# Side-chain changes in a nanobody against a Bakolyvirus DUF1508 domain-containing protein

The starting design was a 119-residue nanobody modelled against a DUF1508 domain-containing protein from Bakolyvirus. All structures and binding effects were computed, and none was measured experimentally.

Target sequence: MLAIVSRLWFYCNALAFLLNFNIMSIKHQLEGSMRESNIKHEAGRFWVCDDGEKYLVMAAGITHSVSESAYTRDADGLSTAIARTDWLAKRESEGVKLKI

Starting nanobody: QVKLQESGGGLVQPGGSLRLSCASSVPISSIDEMGWYRQAPGKQRELVAGIDDDGRTFYADSVKGRFTISRDDAKNTVFLQMNSLTTEDTAVYYCNALVLRRYIKFPYWGQGTQVTVSS

The two are predicted to dock like this:
């Protein structure tokens, strides 16, 4: 239980970590292989992560990622999380300061 | 626990207008973002319009210039004014509220109201 939760949380945050660094980490190839199944969508510095309980809209920060919002783990929740992710990226690309 | 109650849906001819209302069981000043999604049969649910607690609004490209979201804190209600409707706007419209709980925003949904645009 704890190990599975820790690994899923790591996957959701690992993309943000890699996006903030220019230096390759030892974990890069493992994260790339395992990341494909958990990351459902990406736009700008945002992505949808499946953590096994919820679809999380994640945002990359300078030092770490944060969970912005969480949605039910079903088709409606996934489509909502995707829409939220695209919209956050669009607002940011238009120069809107986001509250995250 | 946030309860949302939608009203104002119905049948309208192309070019017509409708105004949707979403009443909240809690002060909408305590809600981080509110908005409208829509879903046509066999389609994914899509964002239509949103409004945050600062009153900033945002719209899907397909509705910009035709739809206006607004809020009335005294009535605990968010509105969606829909003008110049086309058959492509036919869908169930869902009110959504995003509420910050600890550090993550969680969605609450109304039951949906049907909007049908047909001649």
């Amino acid at each position: 239980m704890l190990a599975i939760v820790s690994r899923l949380w790591f996957y959701c945050n690992a993309l943000a970590f890699l996006l903030n660094f220019n230096i390759m980490s030892i974990k890069h190839q493992l994260e790339g292989s395992m990341r494909e199944s958990n990351i459902k969508h990406e736009a700008g510095r945002f992505w949808v992560c499946d953590d096994g309980e919820k679809y999380l809209v994640m945002a990359a920060g300078i030092t770490h990622s944060v969970s912005e919002s969480a949605y039910t783990r079903d088709a409606d929740g996934l489509s909502t999380a995707i829409a939220r992710t695209d919209w956050l990226a669009k607002r940011e690309s238009e120069g809107v300061k986001l509250k995250i | 626990q946030v309860k949302l109650q939608e009203s104002g849906g119905g049948l309208v001819q192309p070019g017509g207008s409708l105004r949707l209302s979403c009443a909240s069981s809690v002060p909408i000043s305590s809600i981080d973002e509110m908005g409208w999604y829509r879903q046509a049969p066999g389609k994914q649910r899509e964002l239509v319009a949103g409004i945050d607690d600062d009153g900033r609004t945002f719209y899907a490209d397909s509705v910009k210039g035709r739809f206006t979201i607004s809020r009335d804190d005294a009535k605990n209600t968010v509105f969606l004014q829909m003008n110049s409707l086309t058959t492509e706007d036919t869908a169930v419209y869902y009110c959504n509220a995003l509420v910050l709980r600890r550090y993550i925003k969680f969605p609450y949904w109304g039951q949906g109201t049907q909007v049908t645009v047909s001649s």

Residues were numbered sequentially along each chain, without an antibody scheme. The nanobody's CDR3 loop lay along the target strand S67–Y71. Its framework rested on the target helix bearing D76, T80 and W87, while CDR2 reached further along that helix and toward the target's K99. Each candidate was made from the best design so far, the incumbent, and compared with it.

## F58→I and K105→Y

With F58→I in CDR2 and K105→Y in CDR3, predicted affinity was far lower, and the starting design stayed. F58 had packed against the target's W87 and R91, while K105 had paired its backbone with target E68 and A70 and formed a salt bridge to E68. Tyrosine cannot supply that charge, but no reliable pose emerged to show which change mattered.

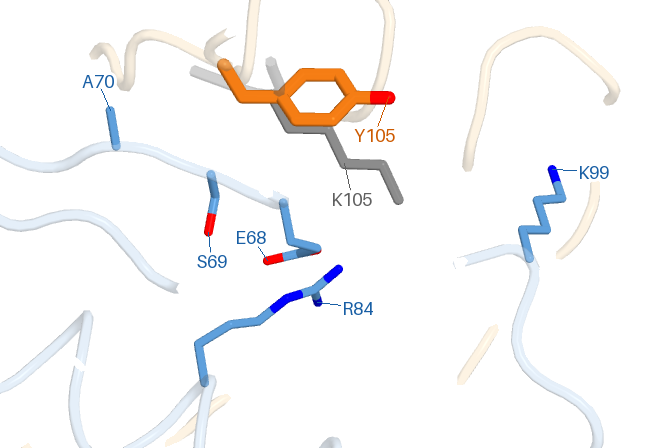
K105→Y near target E68, S69 and A70, with the old side chain gray, the new one orange and target residues blue. Only one of the repeated predictions is pictured each time, with dashes for its possible hydrogen bonds; the text counts only contacts that most of the models share.

## F58→G and K105→R

Combining F58→G with K105→R was predicted to stabilize the complex, and this candidate became the incumbent. Arginine kept the strand pairing and salt bridge, adding hydrogen bonds to the backbone of target E68 and K99. Glycine gave up most of the ring's packing, but its neighbors T57 and Y59 gained backbone hydrogen bonds to target R91 and K90. Removing the side chain may have let CDR2 settle closer, although either change could account for the gain.

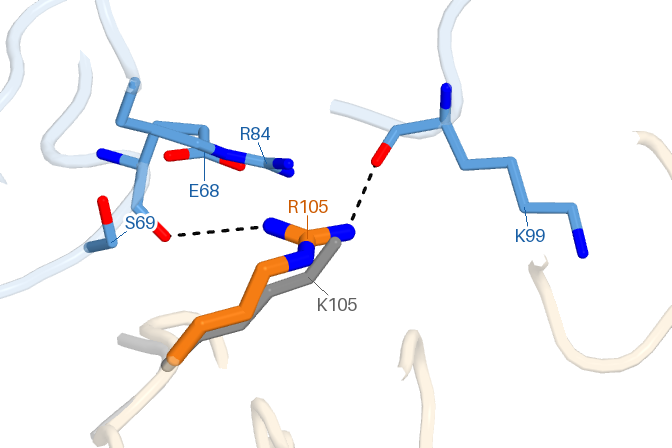
K105→R with target E68, S69, R84 and K99.

## T57→Y and G58→Y

The CDR2 pair T57→Y and G58→Y underperformed in silico and was dropped. Y58 packed on the target's W87, but the backbone hydrogen bonds from binder positions 57 and 59 disappeared. The added bulk plausibly held the loop away from the helix.

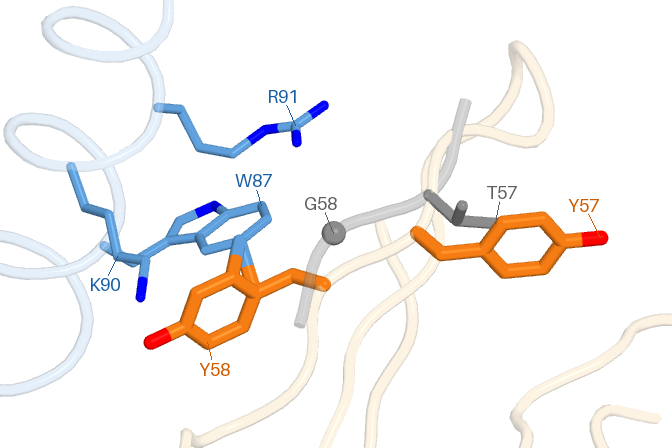
G58→Y and T57→Y beside target W87, K90 and R91.

## D54→K and I104→T

Predicted affinity was essentially unchanged by D54→K in CDR2 and I104→T in CDR3, so the incumbent stayed. Lysine lost the salt bridge to target K99, while the binder's D32 formed one. Threonine exchanged some of isoleucine's strand packing for hydrogen bonds to target S67. Losses and gains may have balanced.

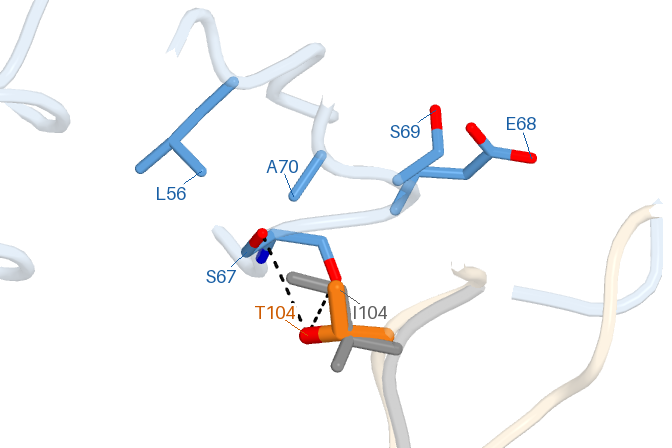
I104→T along target S67–A70.

## G58→A and L98→F

G58→A with the CDR3 change L98→F was computed to be strongly unfavorable and was discarded. Alanine packed against target W87 and R91, and phenylalanine retained leucine's contacts with target Y71 and R84. However, the binder's Y59 and R105 lost hydrogen bonds to target K90 and the E68 backbone, respectively, suggesting that the larger side chains displaced their neighbors.

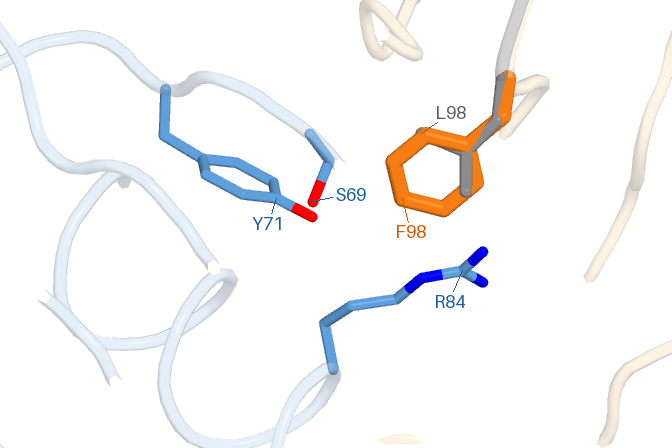
L98→F with target S69, Y71 and R84.

## D53→E and P107→V

Together, D53→E in CDR2 and P107→V in CDR3 were predicted to diminish binding sharply, and neither was kept. Both preserved their contacts, a salt bridge to target K99 and packing on target Y71. Elsewhere, the binder's L98 lost its packing and R56 its hydrogen bond to the target K97 backbone. Proline's rigid ring may have helped to shape CDR3, though its role was not isolated.

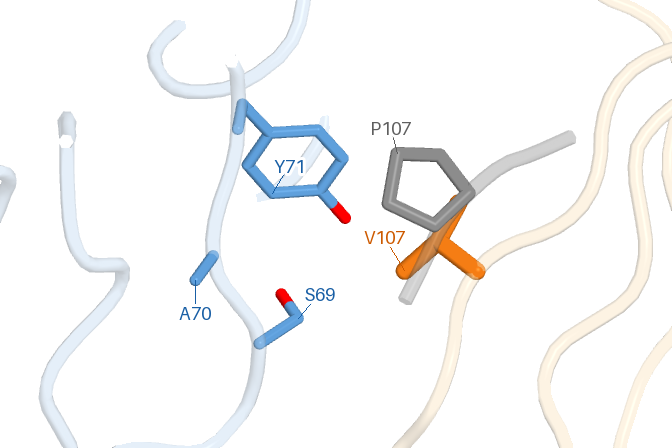
P107→V beside target S69, A70 and Y71.

## L98→T and F106→W

The candidate carrying L98→T and F106→W in CDR3 underperformed badly in silico and was set aside. Threonine, shorter and more polar than leucine, no longer held contact with target Y71 or R84. Tryptophan packed on target A70 as phenylalanine had, but the adjacent R105 lost a hydrogen bond to the target E68 backbone.

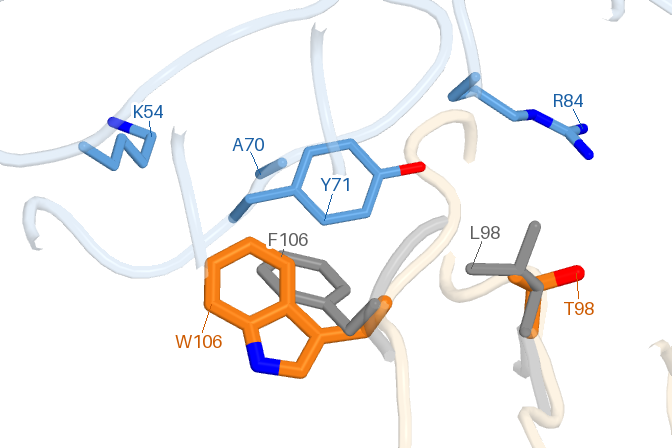
F106→W and L98→T with target A70, Y71 and R84.

## L98→F and I104→W

L98→F and I104→W were predicted to destabilize the complex severely, leaving the incumbent in place. Both put aromatic rings where aliphatic CDR3 side chains had packed, against target Y71 and R84 in one case and S67, S69 and A70 in the other. Crowding was a possible cause, but the pose was too uncertain to confirm it.

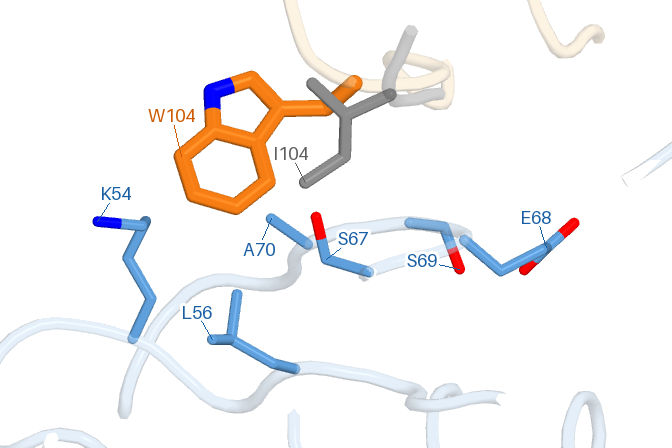
I104→W near target L56 and S67–A70.

## Y103→G and F106→Y

Y103→G and F106→Y, both in CDR3, were predicted to boost binding, and the candidate replaced the incumbent. Position 103 only grazed the target strand before and after, and Y106 packed on target A70 like its predecessor. The binder's L98 lost contact with target Y71. These contacts did not explain the gain, although glycine may have allowed an easier turn in the loop.

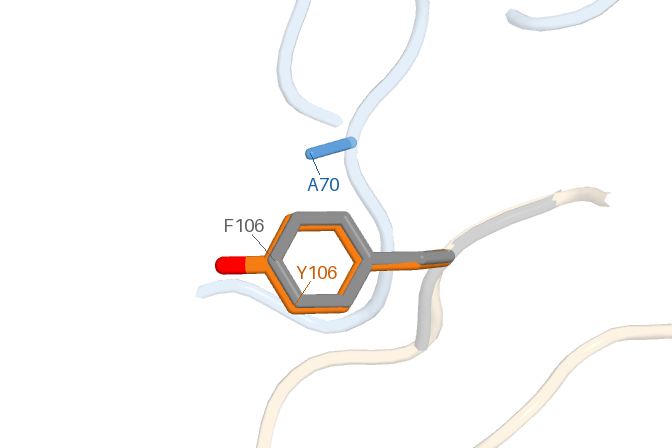
F106→Y against target A70.

## G103→I and Y106→F

Predicted affinity was lower with G103→I and Y106→F, which were not retained. Isoleucine only brushed target S67 and E68, phenylalanine kept the packing on target A70, and the binder's L98 regained target Y71. Contacts again offered little explanation, and the loss of glycine could not be separated from the loss of the hydroxyl.

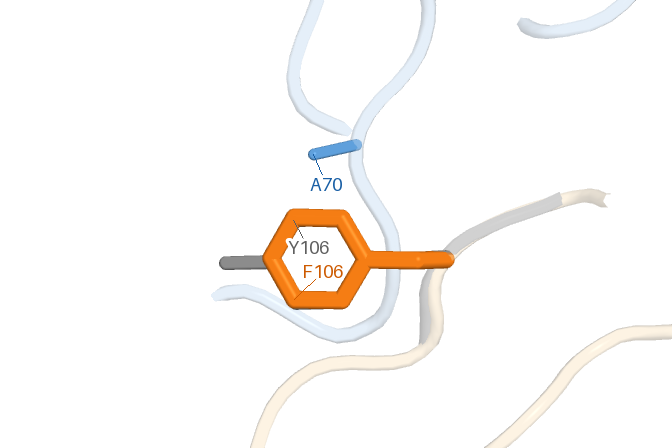
Y106→F against target A70.

## D52→E and Y59→L

The CDR2 changes D52→E and Y59→L were computed to be roughly neutral, and the incumbent remained. The longer glutamate formed salt bridges with target R91 and K99, where aspartate had hardly reached K99. In exchange, position 59 lost its backbone hydrogen bond to target K90, and the binder's D54 ceded its K99 salt bridge as D32 gained one.

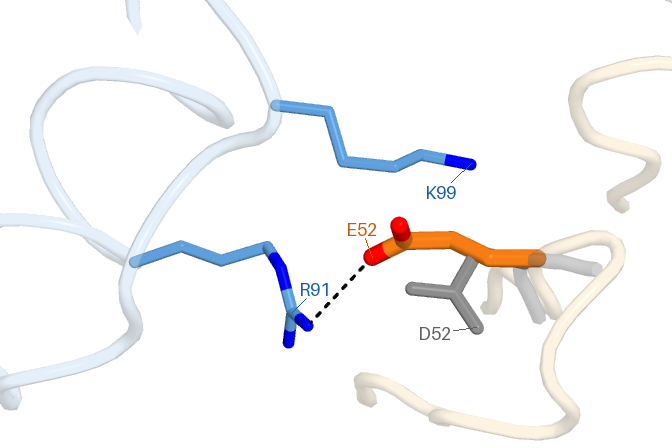
D52→E with target R91 and K99.

## D54→P and I104→Y

D54→P with I104→Y was predicted to diminish binding and was not carried forward. Proline removed one salt bridge to target K99, and the binder's D53 lost another. Tyrosine kept contact with target S67 but left S69, reaching the target's K54 and L56 instead. Unlike D54→K earlier, this loss of charge pairing brought no replacement, which may have contributed.

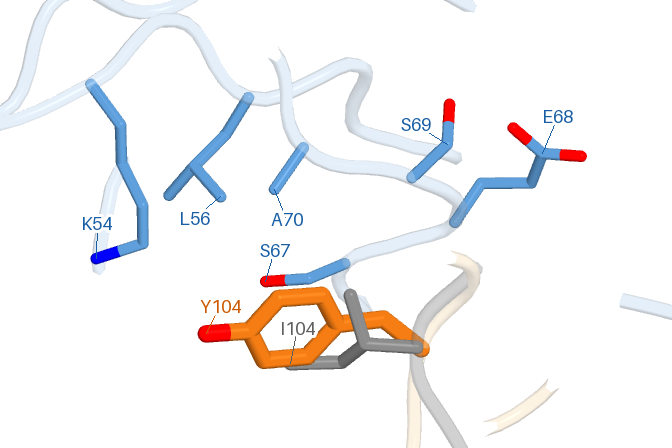
I104→Y with target K54, L56 and S67–A70.

## E33→R and L98→R

E33→R in CDR1 and L98→R in CDR3 were computed to be highly unfavorable, so the incumbent stood. E33 had formed a salt bridge with the target's R84, and L98 had packed against it. Two new positive charges there would probably be repelled, although no dependable pose was obtained.

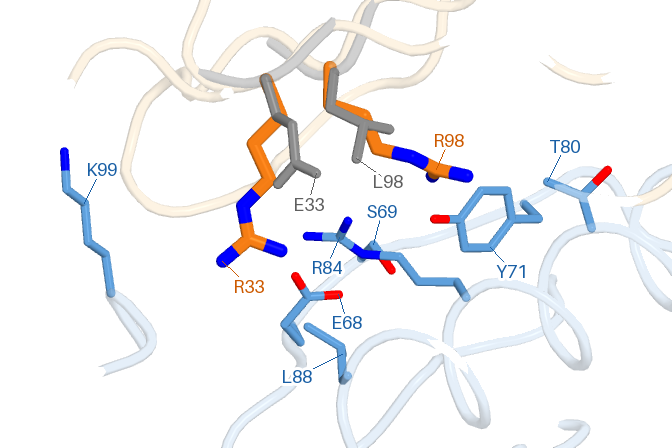
L98→R and E33→R, laid onto the earlier design's pose, near target Y71, T80 and R84.

## I28→L and R56→E

I28→L in CDR1 and R56→E in CDR2 performed about as well as the incumbent in silico and were not adopted. Position 28 made no lasting target contact in either form. Glutamate lost arginine's hydrogen bond to the target K97 backbone but removed a positive charge near target K99, with which the binder's D52 now paired. These effects may have cancelled.

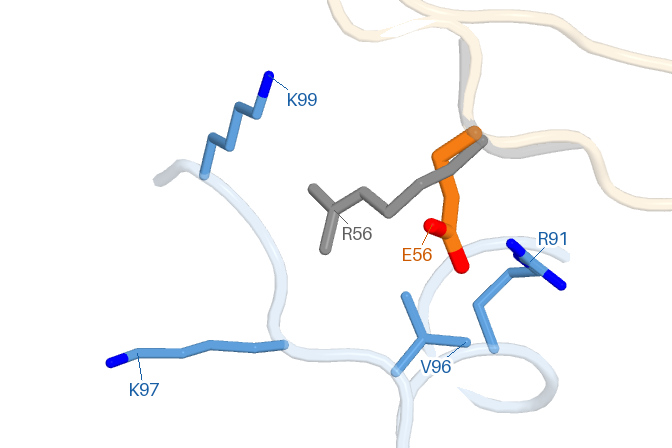
R56→E with target R91, V96, K97 and K99.

## G58→F and P107→S

G58→F and P107→S were predicted to destabilize the complex and were dropped. The restored ring packed on target W87 and R91, but the backbone hydrogen bonds from binder T57 and Y59 vanished, as did one from framework R45 to target S79. Serine still touched target Y71. Bulk at 58 again appeared to compete with backbone contact, though proline's removal may also have mattered.

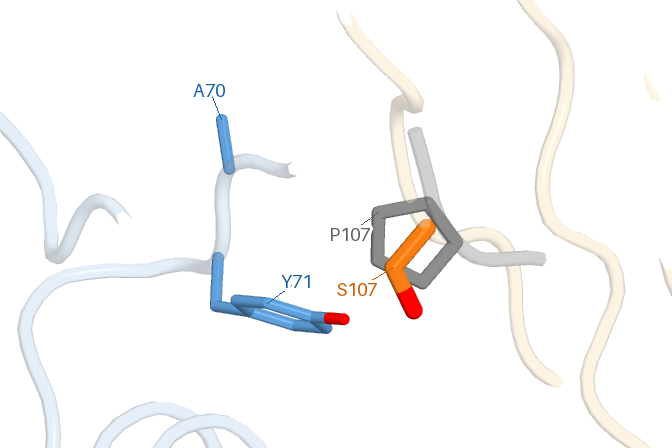
P107→S beside target A70 and Y71.

## L98→Y and I104→F

The pair L98→Y and I104→F underperformed in silico, and the incumbent was kept. Tyrosine stayed on target R84 and added a hydrogen bond to target Y71, while phenylalanine spread across target S67–A70. Yet the binder's R105 lost its packing on target S69 and a hydrogen bond to the E68 backbone, and its R45 lost the salt bridge to target D76. The rings seemed to gain contact at the expense of existing polar interactions.

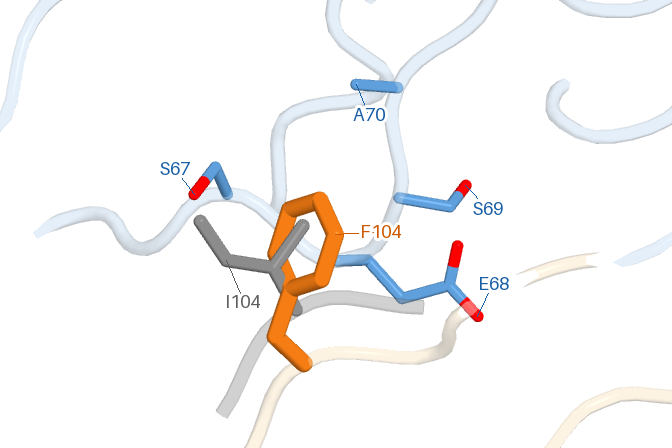
I104→F along target S67–A70.

## The final design and the target's preferences

The best design carried F58→G, Y103→G, K105→R and F106→Y. It far outperformed the starting design in silico, with a confidently predicted interface.

Final nanobody: QVKLQESGGGLVQPGGSLRLSCASSVPISSIDEMGWYRQAPGKQRELVAGIDDDGRTGYADSVKGRFTISRDDAKNTVFLQMNSLTTEDTAVYYCNALVLRRGIRYPYWGQGTQVTVSS

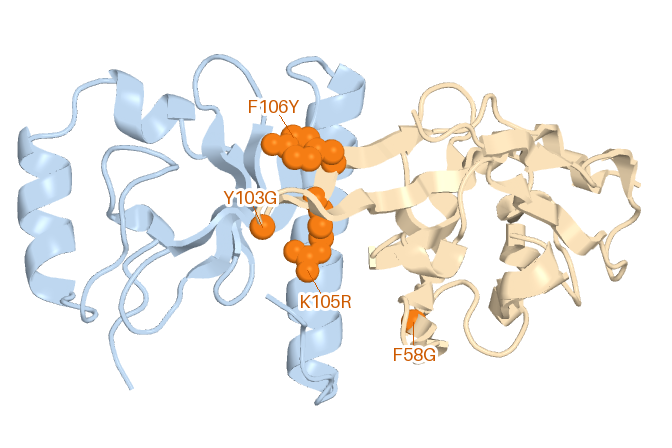
The final complex, with the target pale blue, the binder pale orange and side chains that differ from the start shown as orange spheres.

The predictions favored a CDR3 paired with the target strand, with arginine at 105 engaging target E68, tyrosine at 106 on target A70 and proline at 107 on target Y71. Isoleucine or threonine appeared to suit 104, and glycine 103. Around the target's R84, they favored glutamate at 33 and leucine at 98. In CDR2, they favored glycine at 58, flanked by backbone hydrogen bonds to target K90 and R91, and acidic side chains near target K99, whose exact positions could vary. The framework residues Y37, R45, L47, D61 and W109 held the target helix but were never varied.

The predictions disfavored candidates with a side chain at 58, an aromatic ring at 104, any tested replacement at 98 or 107, or added positive charge near target R84. Because changes always came in pairs, these preferences remained inferences. Overall, the models favored preserving close backbone contact over adding bulk.